How does an antibody grip a surface crowded with negative charge? This site on an acyl carrier protein from Bacteroidota is mostly helical, with a few nonpolar residues among many glutamates and aspartates. Carboxylates hold water tightly, and covering them has an energetic cost that a binder must repay.

The target sequence: MKNQEIIEKINGFLVEEFEVDADKITPEANLKETLGLDSLDYVDLVVVIESNFGFKVKGEDFVGIVNFQDFYNYILSKVGEKQEVK

The starting antibody Fv: VH: EVQLVESGGGLVQPGRSLRLSCTASGFKFKYLNMSWVRQAPGKGLEWVAEIFAKVKNYHTEYAESVKGRFTISRDDSKSIVYLQMNSLRTEDTALYYCTRARFKNRPSRNIKYSYMDVWGKGTTVTVSS VL: DIQMTQSPSSVSASVGDRVTITCRASQSINSQFNWYQQKPGKAPKLLIYAASKLQSGVPSRFSGSGSGTDFTLTISSLQPEDFASYFCQQSYSDRLTFGGGTKVEME

Numbering is sequential along each chain, and binder residues are marked by chain, VH or VL. All structures and outcomes here are computed predictions, and none has been checked in the laboratory.

## Round 1

What happens with VH N33H in CDR-H1 and VH R106F in CDR-H3?

Predicted affinity is lower than for the start. There, VH N33 hydrogen-bonds to target E16, while VH R106 forms a salt bridge with target D41 and both packs against target F18 and hydrogen-bonds to its backbone. The variant cannot be placed reliably. Losing a charge partner plausibly hurts, but the two substitutions cannot be judged separately.

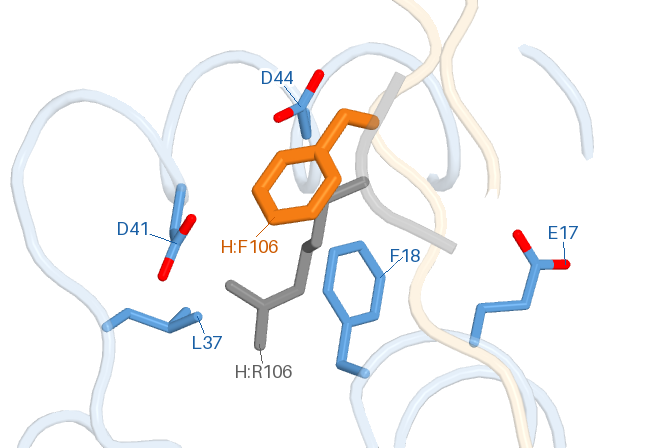
VH R106F, with the old side chain gray, the new one orange, and target residues including F18, D41 and D44 blue. Each close-up shows one of several predicted models, with close polar atoms joined by dashes; a bond that most other predictions lack is treated as absent in the text.

## Round 2

How do VH R106Q and R109W fare together in CDR-H3?

The pair ranks lower. VH R109 originally pairs with target D38 and D41 and rests against target L40, so these substitutions remove both arginines serving that acidic patch. Neutral replacements cannot form salt bridges, a possible explanation, although the variant's binding geometry is uncertain.

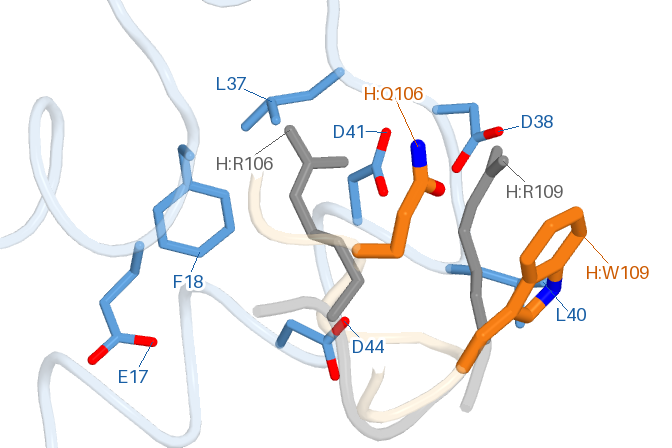
VH R106Q and R109W, laid onto the earlier design's pose, near target F18, D38, L40 and D41.

## Round 3

What does VH K56N do in CDR-H2?

It is predicted to bind worse. The lysine lies along target E16 and forms a salt bridge with target E17. No dependable structure emerges for the variant, but the shorter, neutral asparagine probably lacks the reach and charge that suit these glutamates.

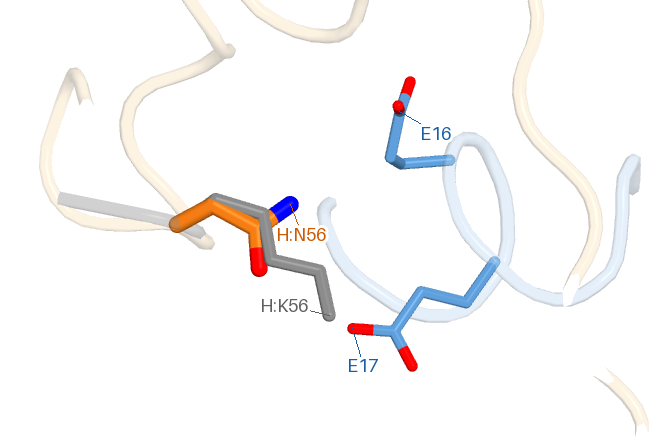
VH K56N beside target E16 and E17.

## Round 4

What follows from trimming a CDR-H1 side chain with VH Y31A?

The design ranks lower, and its position on the target is unclear. The tyrosine covers target N11, G12, V15 and A22. Glycine leaves room for a flat ring to lie close to a helix, and alanine presumably cannot fill that space.

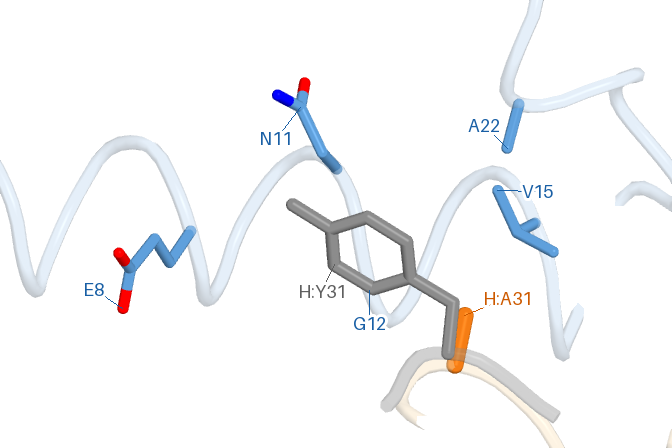
VH Y31A with target N11, G12, V15 and A22.

## Round 5

How does VH K28H, also in CDR-H1, compare?

It ranks about the same, so the start remains the running best. The lysine touches target A22. Histidine keeps that contact and adds packing and a hydrogen bond with target D23, perhaps gaining little over the water it displaces.

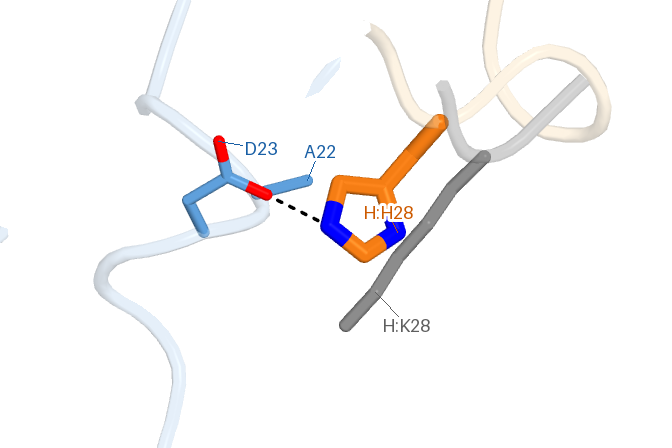
VH K28H next to target A22 and D23.

## Round 6

What about VH F52K in CDR-H2, combined with VH R106N?

This combination is predicted to bind worse. VH F52 only grazes target E16, whereas VH R106 engages target F18 and D41. With no trustworthy pose, it is unknown whether the new lysine finds an acid, and neither substitution can be blamed alone.

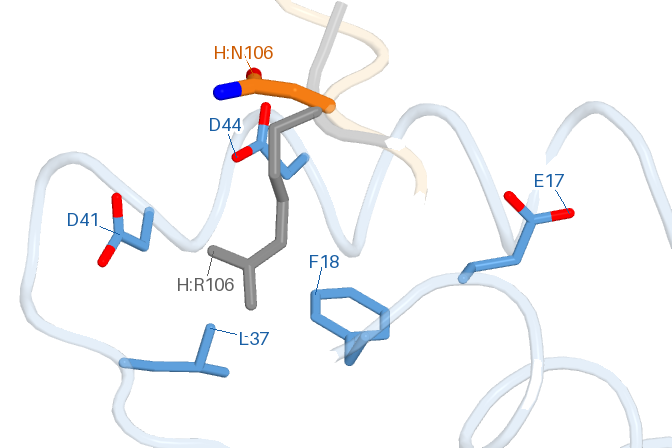
VH R106N near target F18, D41 and D44.

## Round 7

What is the effect of adding a charge to CDR-H3 with VH S108R?

Predicted affinity is essentially unchanged, and serine stays. VH S108 touches target L40 and hydrogen-bonds to target D44 through backbone and side chain. Arginine instead lies against target V43 and D44, while VH R109 loses contact with target L40. The gains and losses appear to cancel.

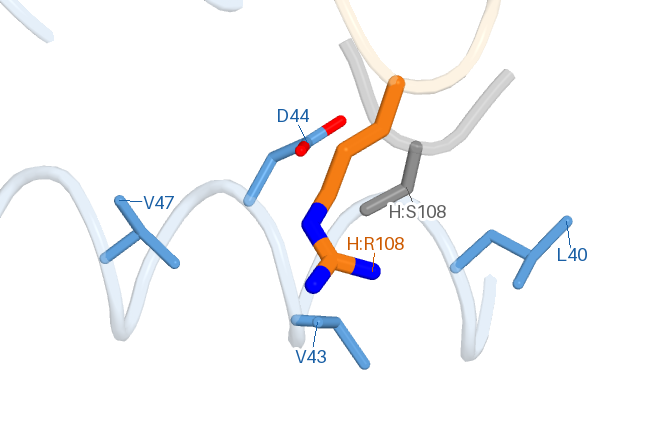
VH S108R among target L40, V43, D44 and V47.

## Round 8

Where does VH N33H rank when paired with VH K56D?

It ranks lower than the running best. The original residues supply a hydrogen bond to target E16 and a salt bridge to target E17. An aspartate would likely be repelled by these acids, but the variant has no reliable pose and the histidine's share is unknown.

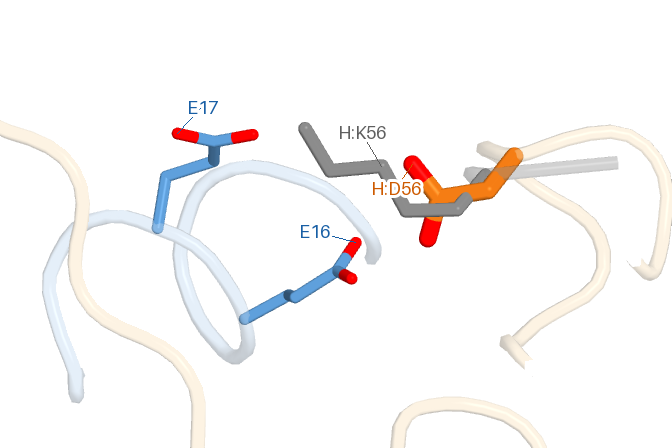
VH K56D beside target E16 and E17.

## Round 9

What does VH R109W do on its own?

Predicted affinity is higher, making this the new running best. Tryptophan keeps the packing against target L40 but gives up the salt bridges to target D38 and D41. Elsewhere, VH K104 switches its salt bridge from target E19 to D41, VH N33 and K56 gain contacts with target E16, and VH R106 stops packing against target F18.

The benefit may come from this rearrangement as much as from the ring. The result also points to VH R106Q as the likely liability in round 2.

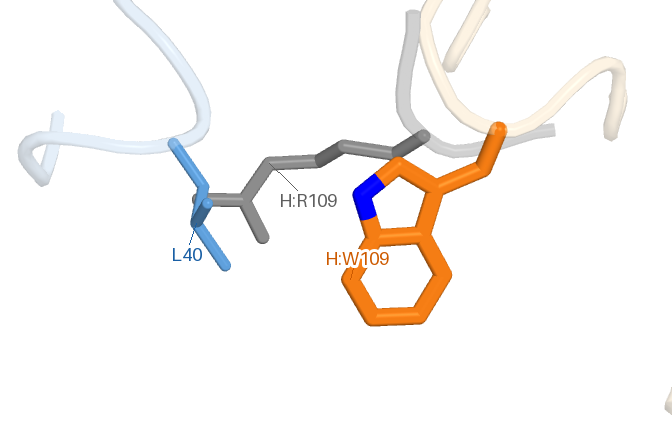
VH R109W at target L40, with the old binder laid onto the new pose.

## Round 10

How does the design respond to VH L32Y in CDR-H1?

It is predicted to bind far better, and the substitution joins VH R109W in the running best. Leucine scarcely reaches target V15, while tyrosine packs against target V15 and A22 and hydrogen-bonds to the latter's backbone. A ring with a polar tip seems well matched to this small nonpolar patch edged by backbone. VH R102 also gains packing and a backbone hydrogen bond at target E19, although VH F103 loses contact with target E17.

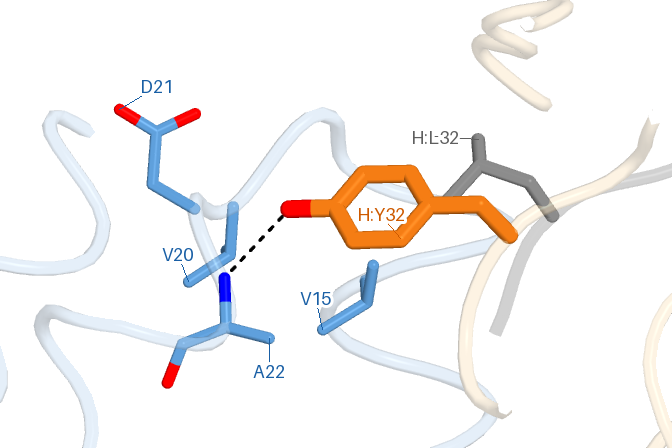
VH L32Y with target V15, V20, D21 and A22.

## Round 11

What comes of changing the CDR-H3 neighbours with VH K104G and N105Y?

Predicted affinity is far lower. Glycine forfeits the lysine's salt bridge to target D41 and its packing against target F18 and E19. Tyrosine keeps the backbone hydrogen bond with target E17 but loses the asparagine's other contacts there. VH N33 and K56 lose some packing too, and new contacts between VH Y113 and target E19 evidently do not compensate. Either substitution could be responsible, or both.

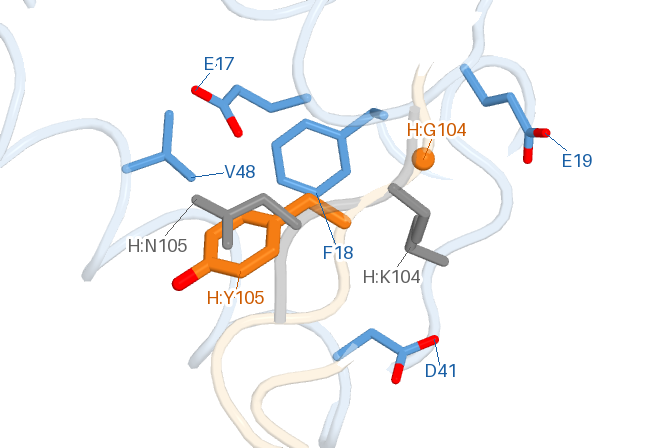
VH K104G and N105Y near target E17, F18, E19 and D41.

## Round 12

How does the aromatic substitution VH K28F fare?

It ranks lower. Both side chains lie against target A22 and D23, so the contacts do not explain the difference. A nonpolar ring may simply be a poorer neighbour for aspartate.

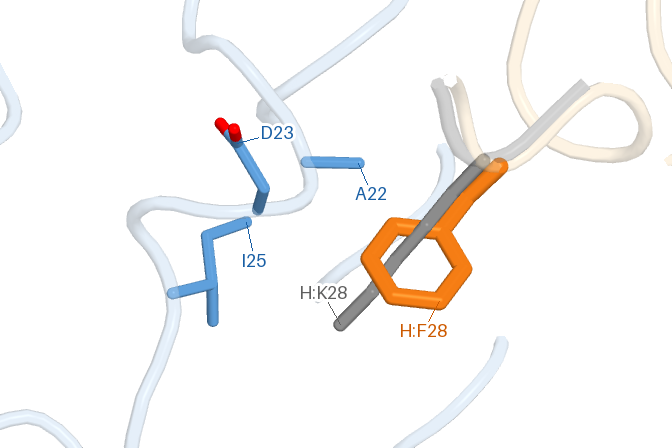
VH K28F beside target A22, D23 and I25.

## Round 13

What happens when VH K28G accompanies VH F52R?

The ranking hardly moves, and the pair is not kept. Glycine loses most of the contact with target A22 and D23, while arginine turns a marginal touch on target E16 into a salt bridge. A loss may be offsetting a gain.

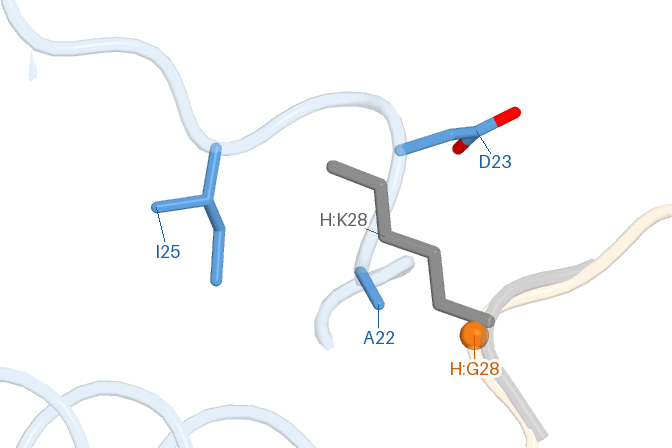
VH K28G beside target A22, D23 and I25.

## Round 14

And what of the aliphatic substitution VH K28L?

The variant is predicted to bind worse. Leucine touches target A22 but no longer D23, and VH K104 loses its packing against target F18. Together with the phenylalanine result, this suggests that hydrophobic side chains suit this spot less than polar lysine or histidine.

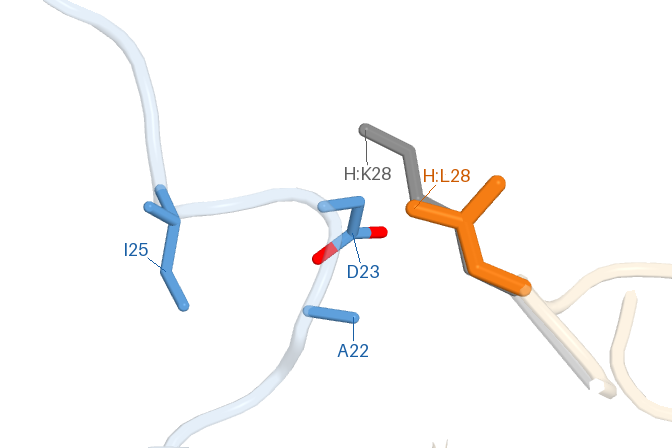
VH K28L beside target A22, D23 and I25.

## Round 15

What does VH S108R do in the present running best?

Here predicted affinity is lower. Arginine forms a salt bridge with target D44 and touches target V43, but the serine's hydrogen bonds to that aspartate disappear. Since arginine helps in neither background, compact hydrogen bonding appears at least as useful here as added charge.

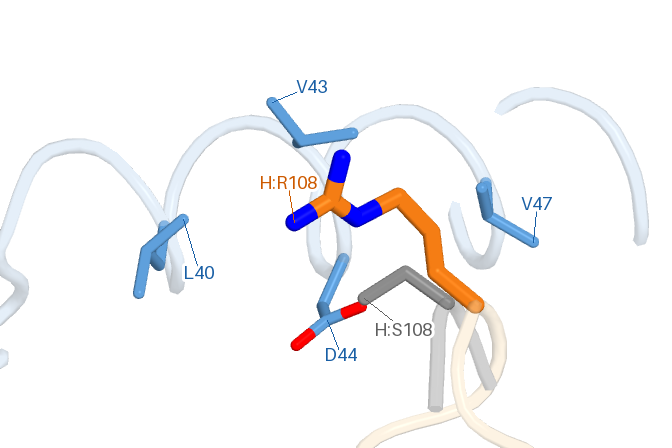
VH S108R among target L40, V43, D44 and V47.

## Round 16

How does VH R106N rank as a single substitution?

It ranks far lower. In the running best, the arginine forms salt bridges with target D41 and D44 and packs against the latter. The variant cannot be positioned with confidence. This isolated change suggests that a long, positive side chain matters here, consistent with rounds 1, 2 and 6.

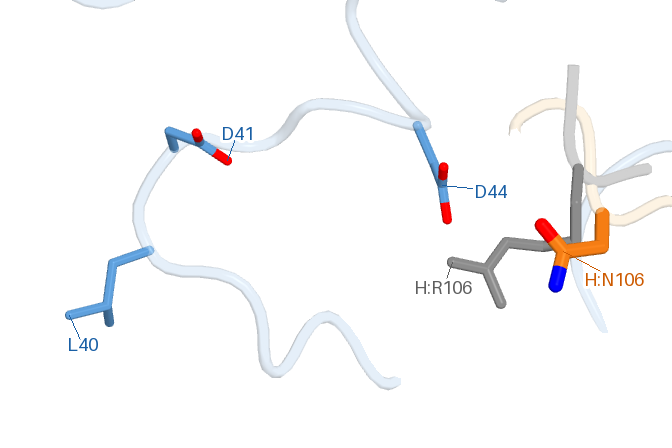
VH R106N near target L40, D41 and D44.

## Round 17

What results from combining VH F52R with the reversal VH W109R?

The design is predicted to bind better, and both substitutions are carried forward. The aromatic residues had only brushed the target, VH F52 at E16 and VH W109 at L40. Now VH R52 pairs with target E16, and VH R109 with target D38 and D41.

VH K104 leaves target F18 and D41 to pair with target E19 again, VH Y113 hydrogen-bonds to that glutamate, and VH R106 regains target F18, while VH N105 loses a hydrogen bond to target E17. Better charge matching is a reasonable explanation, though neither arginine can take sole credit.

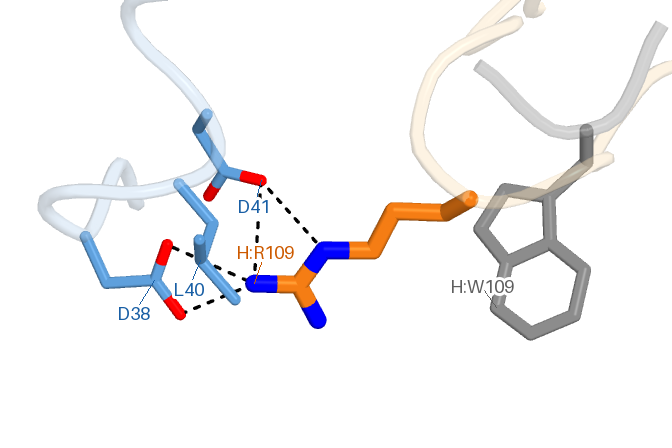
VH W109R near target D38, L40 and D41, with the old binder laid onto the new pose.

## The overall best

The round 17 design ranks far higher than the start, and its interface is predicted with confidence. It differs from the start only by VH L32Y and F52R.

Its sequence: VH: EVQLVESGGGLVQPGRSLRLSCTASGFKFKYYNMSWVRQAPGKGLEWVAEIRAKVKNYHTEYAESVKGRFTISRDDSKSIVYLQMNSLRTEDTALYYCTRARFKNRPSRNIKYSYMDVWGKGTTVTVSS VL: DIQMTQSPSSVSASVGDRVTITCRASQSINSQFNWYQQKPGKAPKLLIYAASKLQSGVPSRFSGSGSGTDFTLTISSLQPEDFASYFCQQSYSDRLTFGGGTKVEME

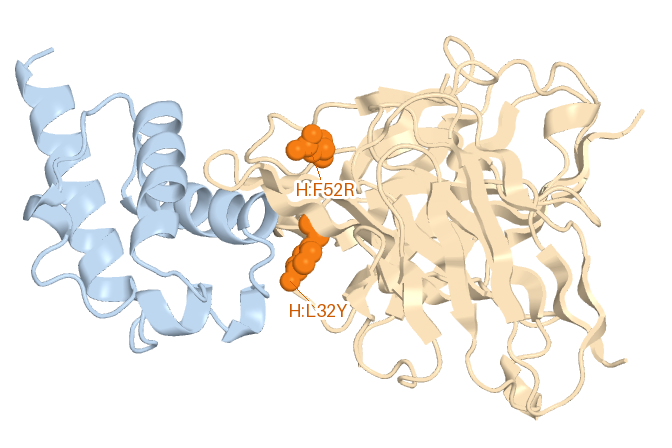
The final complex, with the target pale blue, the binder pale orange, and the side chains of VH Y32 and R52 as orange spheres.

## What does this target want from a binder?

The predictions favor long, positive side chains placed at particular acids. VH R106, facing target D41 and D44, and VH K56, facing target E17, have the clearest support. VH R52 and K104 pair with target E16 and E19 but are tested only alongside other changes. VH position 109 seems to depend on context, since both tryptophan and arginine appear in improved designs.

They also favor tyrosines at VH positions 31 and 32, covering the patch around target G12, V15 and A22, and compact hydrogen-bonding residues, notably VH S108 at target D44.

They argue against neutralizing VH K56 or R106, shrinking VH Y31, replacing VH K104 and N105 with glycine and tyrosine, or putting a hydrophobic side chain at VH position 28. Even on so acidic a surface, extra positive charge need not raise predicted affinity when it displaces existing hydrogen bonds.